User: The target is the arsenite-dependent repressor from Ferroplasma.

Target sequence: MEKIRDVNIYKMLSDEIRLHIMKLLSEKDMPVSDIVNALNIEQPLISHKLKELRENGMTISRKSGKNIIYSISDTLLEDVLRVTENAGNKLDLACNCVECDNNDK

Starting nanobody, numbered sequentially along the chain: QVQLVESGGGLVQAGGSLRLSCAASGFTGKVVNSAWYRQAPGKEREWVAAIWLFIGLLRYADSVKGRFTISRDNAKNTVYLQMNSLKPEDTAVYYCNVVELRKDEGVRNYWGQGTQVTVSA

In silico complex, binder last:
């Protein structure tokens, strides 16, 4: 694997589908079928996004019977996801827009 | 046990509006997505709109962009579909879909029984 720099992490997380996949995997390891079912997006696109994540060191996989199980590659990436989510929520609260409120907070 | 109860369908003239509701209960895990699908007679079920809760993104099929709005009330566990400028081609049974991620069981999809929307010319 080539040296991974922080710009590569930001590039990977800037895509909405890749970000969603990473957030799913931060909750639970899962096969591609579960990711497809969670996002309701066609499998070829999900598989393409997973390939990009794996090639950039964001995910790893293991064989479990006939399935390939994906996981986040390092718990430090979970911290990145959490911090950026918190930052987004804080910035959203600072923007005086009517629809900035999110019931999830 | 998870329950989804849809309401708000009916008969409306072209150009009119309807608001669909999907009240959800019984989840033990995290809700990942909420969505609306529709199925016209003799056609396959098609996706209409979704909320990707984990990243806070709203998504719409091209055929409904600008006319339909999906929203969620987390306190009531209810997903809405505001349908404006309705056309006869919007006539279909509309289904609520919710995706749950359970720690020990993985991904579960739930579907409502459907609510009929009929748009007359």
């Amino acid at each position: 694997m080539e040296k991974i720099r922080d710009v590569n992490i930001y590039k990977m997380l800037s895509d909405e589908i890749r970000l969603h996949i990473m957030k799913l995997l931060s909750e639970k390891d899962m096969p591609v079928s579960d990711i497809v079912n969670a996002l309701n997006i066609e499998q070829p696109l999900i598989s393409h996004k997973l390939k990009e994540l794996r090639e950039n060191g964001m995910t790893i996989s293991r064989k479990s019977g006939k399935n390939i199980i994906y996981s986040i590659s390092d718990t430090l990436l979970e911290d990145v996801l959490r911090v950026t989510e918190n930052a987004g929520n804080k910035l959203d609260l600072a923007c005086n827009c009517v629809e900035c409120d999110n019931n999830d907070k | 046990q998870v329950q989804l109860v849809e309401s708000g369908g009916g008969l409306v003239q072209a150009g009119g509006s309807l608001r669909l509701s999907c009240a959800a209960s019984g989840f033990t895990g995290k809700v990942v997505n909420s969505a609306w699908y529709r199925q016209a007679p003799g056609k396959e079920r098609e996706w209409v709109a979704a909320i990707w809760l984990f990243i806070g993104l709203l998504r719409y099929a091209d055929s409904v962009k600008g006319r339909f709005t999906i929203s969620r009330d987390n306190a009531k566990n209810t997903v809405y579909l505001q349908m404006n400028s309705l056309k006869p081609e919007d006539t279909a049974v509309y289904y609520c879909n919710v995706v749950e991620l359970r720690k020990d069981e993985g991904v579960r999809n739930y579907w409502g029984q459907g609510t009929q929307v009929t748009v007359s010319a």

Reply: All structures here are computed, as is every verdict on whether binding rises, falls or holds; nothing is measured.

User: The first round changes the nanobody's tryptophan 52 to aspartate and arginine 102 to glutamine. What happens?

Reply: Predicted binding is greatly reduced, and no reliable pose emerges. Trp52, in CDR2, lies against the target's Ile17, His20, Leu39 and Ile41, while Arg102 in CDR3 only grazes target Lys28. A small charged group probably suits that largely hydrophobic patch poorly, though the two changes are not separated.

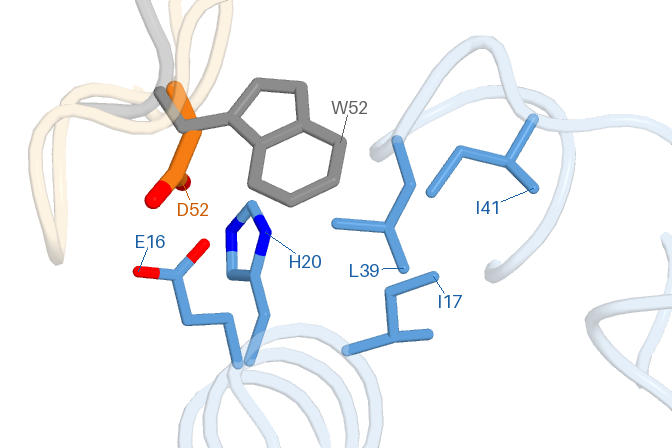
Tryptophan 52 to aspartate near target Ile17, His20, Leu39 and Ile41, with the old side chain gray, the new one orange and target residues blue. These views use one predicted model apiece and draw its polar contacts as dashes; the description keeps to bonds found in a majority of the models.

User: What about tryptophan 52 to glycine with phenylalanine 54 to leucine?

Reply: The pair reduces predicted binding. Gly52 hardly reaches the target's His20, while Leu54 keeps the phenylalanine's packing on target His20, Lys23 and Leu24 but loses Glu27 and a backbone hydrogen bond to Lys23. New packing by the nanobody's Val32 and Asn33 apparently cannot replace two aromatic rings.

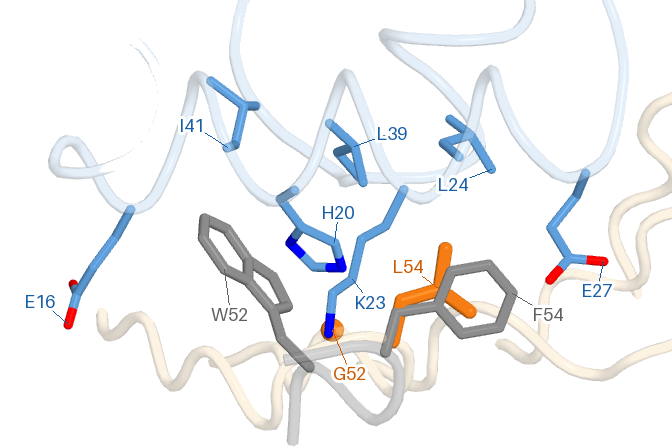
Tryptophan 52 to glycine and phenylalanine 54 to leucine, with target His20, Lys23, Leu24 and Leu39.

User: And valine 99 to leucine?

Reply: Predicted binding is sharply reduced, with no dependable pose. Val99 in CDR3 rests on the target's Ala38. Leucine is also hydrophobic but longer, so I infer that space here is tight.

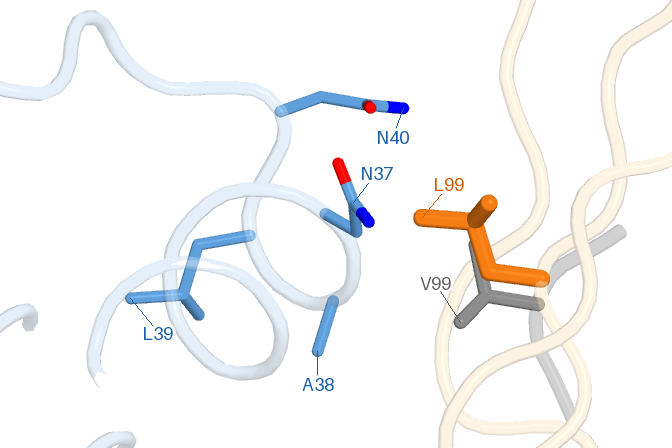
Valine 99 to leucine beside target Asn37, Ala38 and Asn40.

User: How does phenylalanine 54 to aspartate fare?

Reply: It reduces predicted binding. Asp54 gains a hydrogen bond to the target's His20 and keeps the backbone bond to Lys23, but stops packing on Lys23, Leu24 and Glu27. Covering this stretch of helix seems to be worth more than the polar contact.

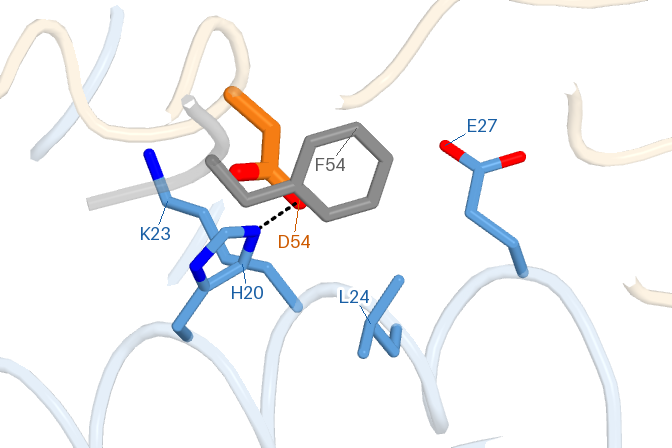
Phenylalanine 54 to aspartate, with target His20, Lys23, Leu24 and Glu27.

User: Next, phenylalanine 54 to proline and asparagine 109 to leucine?

Reply: The reduction in predicted binding is large, and the nanobody cannot be placed with confidence. Proline removes the ring and constrains the CDR2 backbone. Leucine's side chain cannot make the hydrogen bond from Asn109, in CDR3, to the backbone of target Asn37. Either could matter.

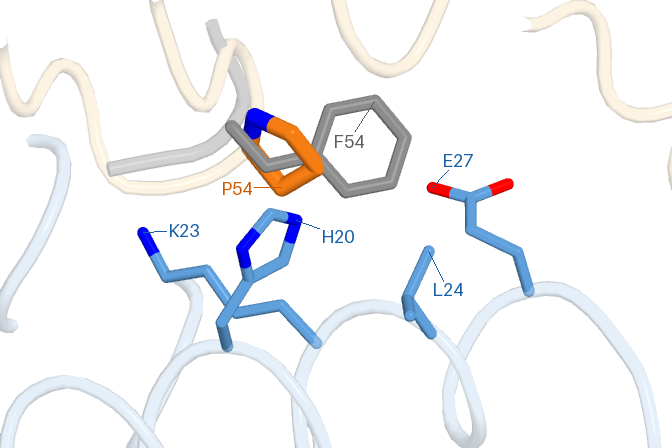
Phenylalanine 54 to proline near target His20, Lys23 and Leu24.

User: Phenylalanine 54 to glutamine?

Reply: Predicted binding is reduced. Gln54 hydrogen-bonds to the target's His20 and still lies against His20 and Lys23, but leaves Leu24 and Glu27. As with aspartate, the loss of nonpolar coverage is the likely cost.

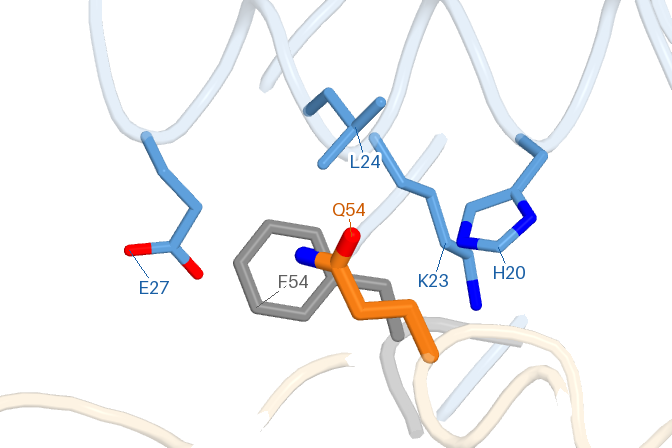
Phenylalanine 54 to glutamine, with target His20, Lys23, Leu24 and Glu27.

User: What if phenylalanine 54 to glutamine comes with arginine 59 to methionine?

Reply: Together they greatly reduce predicted binding, leaving no credible pose. Gln54 alone retained one, which implicates the second change, at least in this combination. Arg59 in CDR2 only brushes the target's Ile41, so its contacts do not explain the drop.

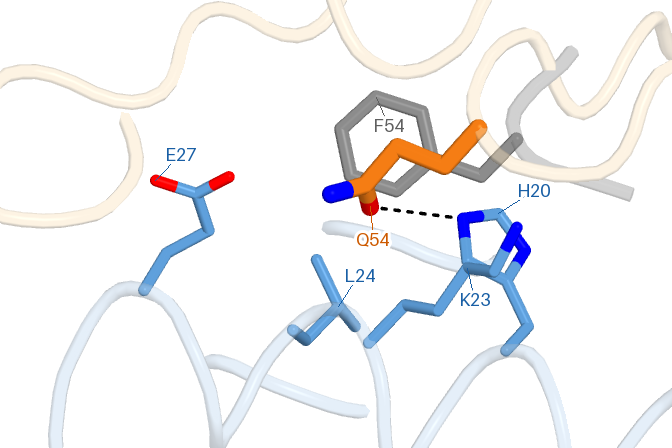
Phenylalanine 54 to glutamine beside target His20, Lys23 and Leu24.

User: Tryptophan 52 to isoleucine with asparagine 97 to leucine?

Reply: Predicted binding is heavily reduced, and the pose is uncertain. Isoleucine is hydrophobic but probably too small to span the target's surface from Ile17 to Ile41. Leu97 also cannot replace the hydrogen bond from Asn97 to target Asn40, so the cause stays open.

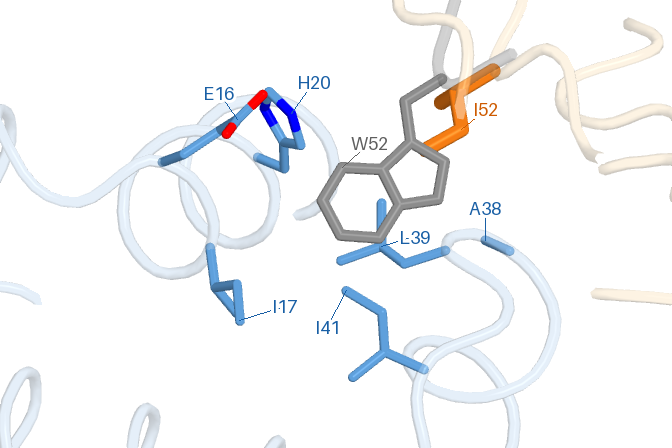
Tryptophan 52 to isoleucine among target Ile17, His20, Leu39 and Ile41.

User: And valine 99 to leucine with lysine 103 to histidine?

Reply: This round strongly reduces predicted binding and yields no trustworthy pose. Leu99 did that alone, so we learn little about Lys103, whose CDR3 backbone bonds to the target's Lys28 in the reference.

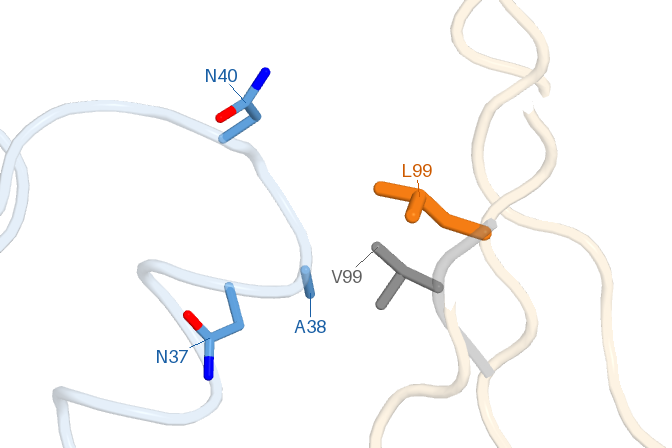
Valine 99 to leucine near target Asn37, Ala38 and Asn40.

User: What do leucine 57 to histidine and arginine 59 to phenylalanine do?

Reply: They reduce predicted binding greatly, without a convincing pose. Leu57 in CDR2 lies on the target's Glu16, and Arg59 is at the edge of target Ile41. Two rigid rings may fit badly here, or Arg59 may have a role its contacts do not show.

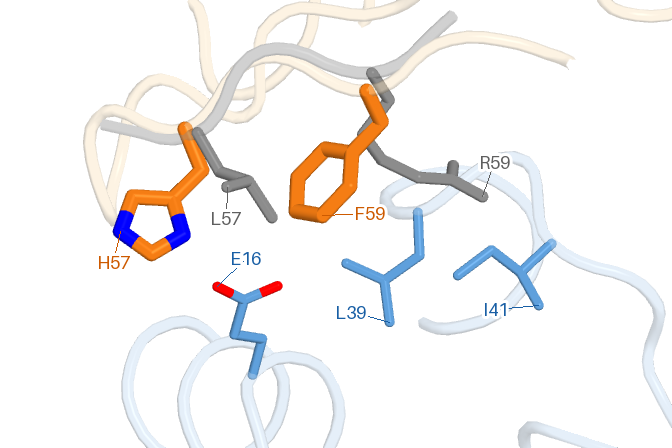
Leucine 57 to histidine and arginine 59 to phenylalanine, with target Glu16, Leu39 and Ile41.

User: Phenylalanine 54 to methionine with glycine 56 to arginine?

Reply: Predicted binding is improved, and this design becomes the reference. Flexible, nonpolar Met54 keeps the packing on the target's His20, Lys23 and Leu24 and the backbone bond to Lys23. Gly56 had no lasting contact, whereas Arg56 reaches another part of the target, hydrogen-bonding to Asn89 and forming a salt bridge with Asp92. That reach plausibly helps, but neither change is tested alone.

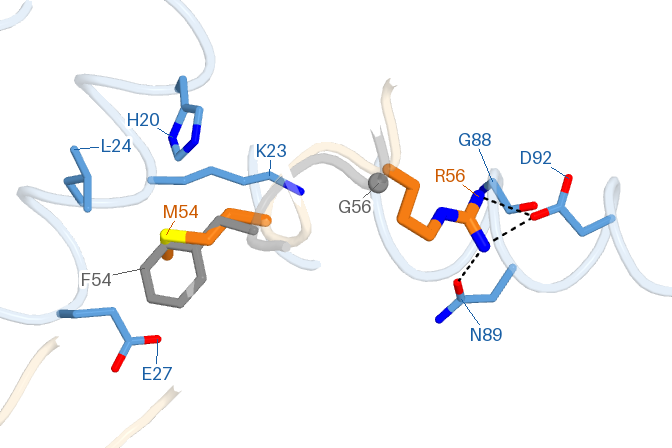
Phenylalanine 54 to methionine and glycine 56 to arginine, with target His20, Lys23, Leu24, Asn89 and Asp92.

User: Asparagine 33 to serine and asparagine 109 to histidine?

Reply: Predicted binding is essentially unchanged, so the reference stays. Ser33 in CDR1 loses the asparagine's hydrogen bond to the backbone of target Ala38. His109 keeps the bond to target Asn37's backbone and adds another to that residue, while the nanobody's Asn97 releases target Asn40. Gains and losses may cancel.

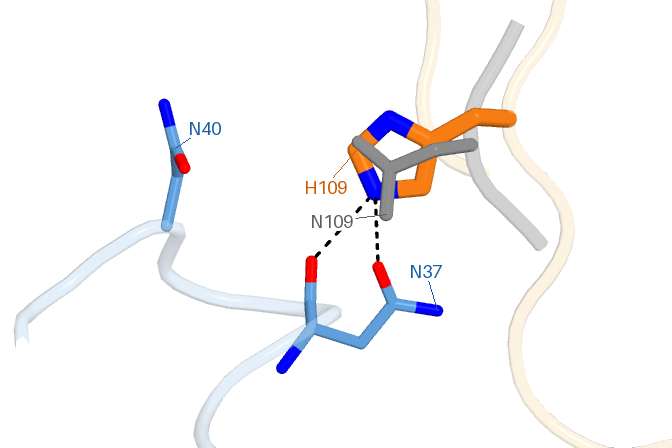
Asparagine 109 to histidine beside target Asn37 and Asn40.

User: How about leucine 57 to alanine and glutamate 105 to alanine?

Reply: These improve predicted binding, and both join the reference. Ala57 now scarcely meets the target's Glu16, and position 105 in CDR3 has no stable contact before or after, so contacts do not account for the gain. Removing a negative charge might help at a site containing target Glu27 and Asp34, but that is conjecture.

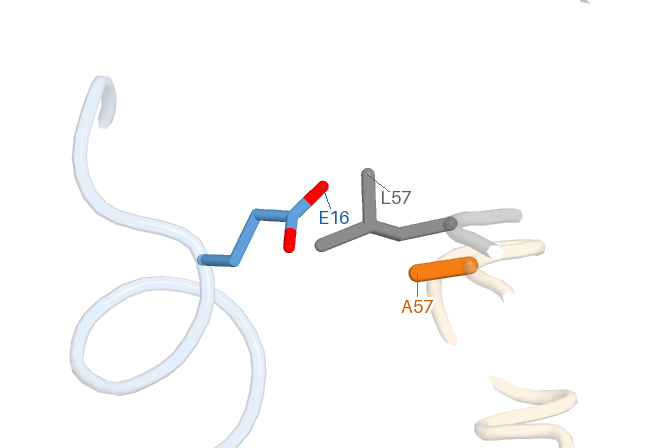
Leucine 57 to alanine next to target Glu16.

User: Valine 99 to isoleucine with lysine 103 to leucine?

Reply: Predicted binding is greatly reduced. Ile99 still sits on the target's Ala38, but the nanobody's Asn97 loses its bond to target Asn40. Leu103 keeps the backbone bond to target Lys28 but forfeits the salt bridge that Lys103 makes with target Glu27 in this reference. Crowding and lost charge pairing are both plausible.

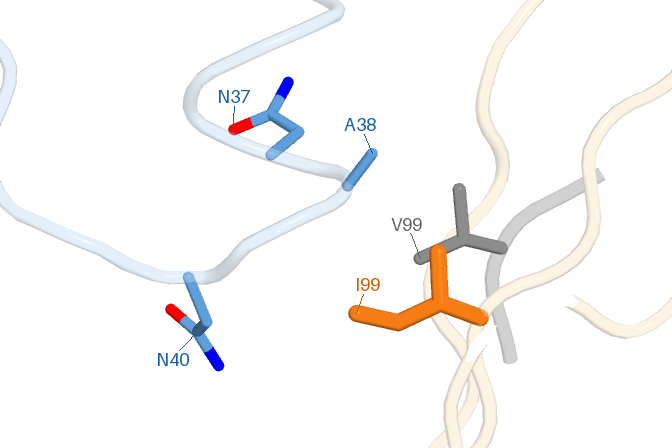
Valine 99 to isoleucine, with target Asn37, Ala38 and Asn40.

User: Leucine 101 to tyrosine?

Reply: It brings a large reduction in predicted binding. Tyr101 keeps the leucine's packing on the target's Glu27 and Lys28 and adds a hydrogen bond to Glu27's backbone. Despite other new contacts, the nanobody's Lys103 loses its backbone bond to target Lys28, and its Val107 leaves target Asn37. The bigger ring may unseat CDR3.

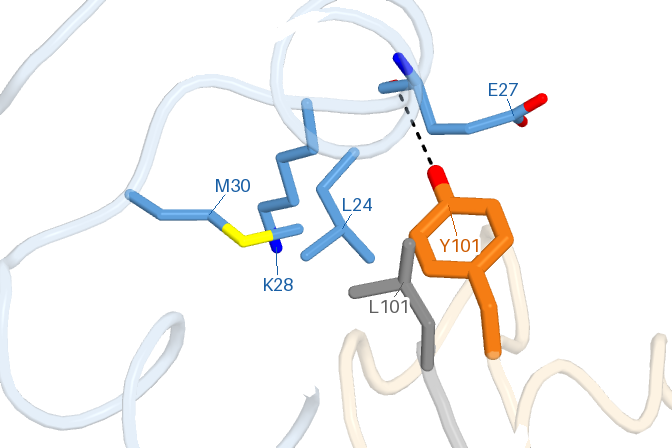
Leucine 101 to tyrosine near target Glu27, Lys28 and Met30.

User: What about lysine 30 to arginine and glycine 106 to leucine?

Reply: Predicted binding is steeply reduced. Arg30 in CDR1 preserves the salt bridge to the target's Glu27. Leu106 loses the glycine's faint contact with target Lys28 and Asp34, and the backbone bond from Lys103 to target Lys28 disappears. This suggests a disturbed CDR3, without clearing Arg30.

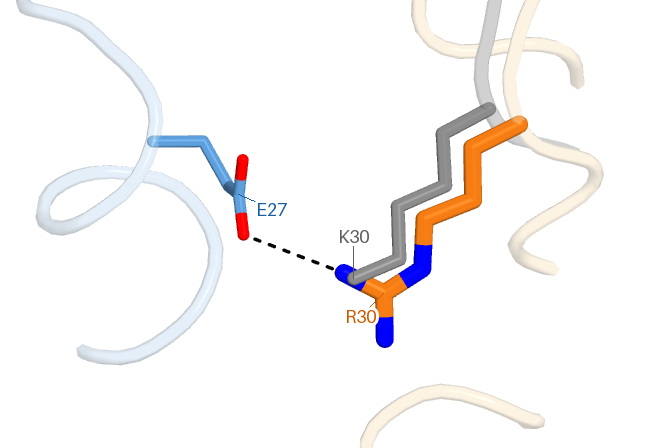
Lysine 30 to arginine beside target Glu27.

User: Tryptophan 52 to glutamate with glycine 106 to arginine?

Reply: The pair greatly reduces predicted binding, and no pose is reliable. Glutamate puts a negative charge where the ring covered the target's hydrophobic patch and Glu16. Arginine adds bulk and charge near target Lys28. Their effects cannot be told apart.

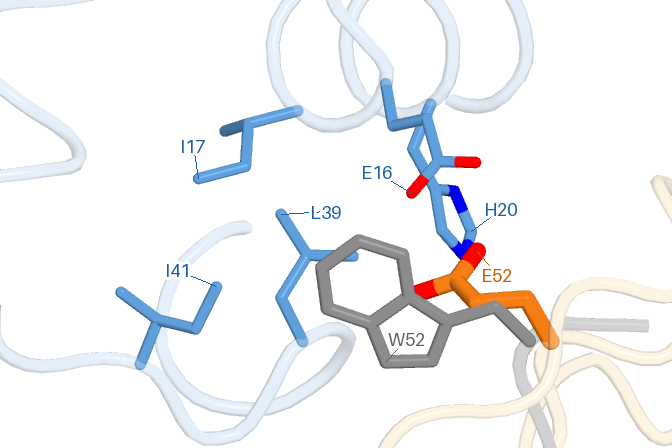
Tryptophan 52 to glutamate, laid onto the reference pose, with target Glu16, Ile17, His20, Leu39 and Ile41.

User: Isoleucine 55 to proline and asparagine 97 to histidine?

Reply: Predicted binding is much reduced, and the pose moves. His97 keeps the bond to the target's Asn40. Pro55 retains the isoleucine's packing on target Leu19, His20 and Lys23 and gains a backbone bond to His20, but loses Glu16. Neighboring Met54 comes off target His20 and Leu24 and loses its backbone bond to Lys23, so proline may be reshaping CDR2.

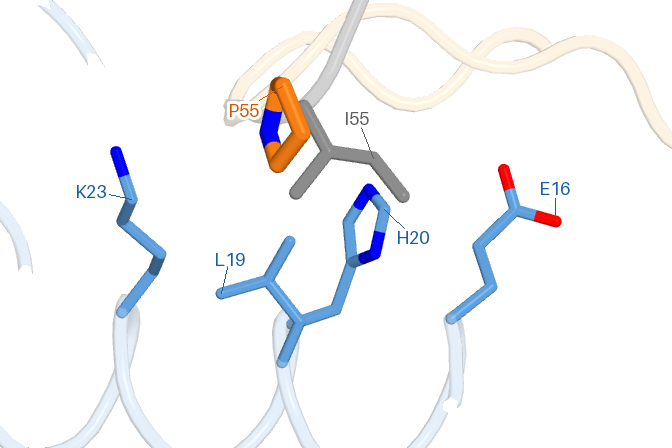
Isoleucine 55 to proline, with target Glu16, Leu19, His20 and Lys23.

User: And glycine 106 to proline?

Reply: Predicted binding is improved, making this the reference. Like glycine, Pro106 only skims the target's Lys28 and Asp34, but its neighbors rearrange. The backbones of Arg102 and Ala105 now bond to target Lys28 in place of Lys103, and that of Val107 bonds to target Asp34. Proline probably holds CDR3 in a favorable shape, outweighing the lost contacts of Ile55 with target Lys23 and Asn97 with target Asn40.

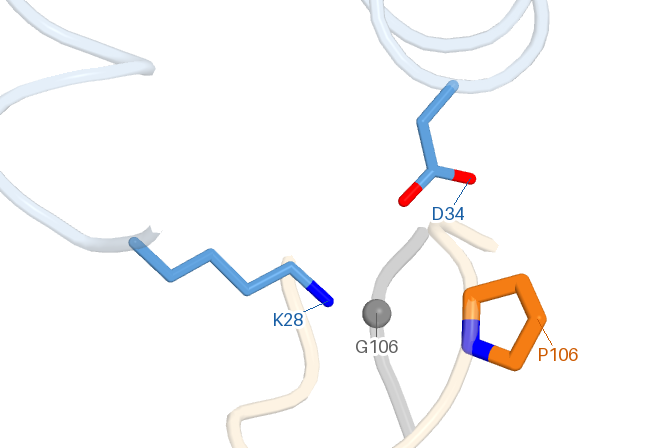
Glycine 106 to proline near target Lys28 and Asp34.

User: Which design is best overall, and what does this target want?

Reply: The best carries phenylalanine 54 to methionine, glycine 56 to arginine, leucine 57 to alanine, glutamate 105 to alanine and glycine 106 to proline. Its predicted binding is greatly improved over the start, with a confidently modelled interface.

Final sequence: QVQLVESGGGLVQAGGSLRLSCAASGFTGKVVNSAWYRQAPGKEREWVAAIWLMIRALRYADSVKGRFTISRDNAKNTVYLQMNSLKPEDTAVYYCNVVELRKDAPVRNYWGQGTQVTVSA

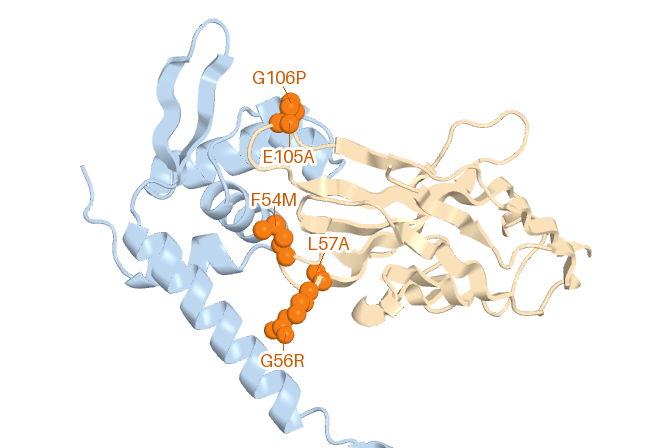
The whole final complex, with the target pale blue, the nanobody pale orange and side chains that differ from the start as orange spheres.

In CDR2, the predictions favor a large aromatic at 52 over the target's Ile17, His20, Leu39 and Ile41, and nonpolar residues at 54 and 55 along the helix from target Glu16 to Glu27. They also favor arginine at 56, reaching target Asn89 and Asp92, paired with Met54. Position 57 can be small.

In CDR3, they favor compact Val99 on the target's Ala38, Leu101 against target Glu27 and Lys28, and Pro106, which appears to organize backbone bonds to target Lys28 and Asp34. Around these, the best design keeps positive Lys30 by target Glu27, Val107 on the helix from target Asp34 to Ala38, and polar residues at 33 and 109 for hydrogen bonds.

The predictions argue against aspartate or glutamine at 54, leucine at 99 and tyrosine at 101, even when a new hydrogen bond forms. On the weaker evidence of paired changes, they also discourage replacing Trp52 or Arg59, putting proline at 54 or 55, and placing long side chains at 106.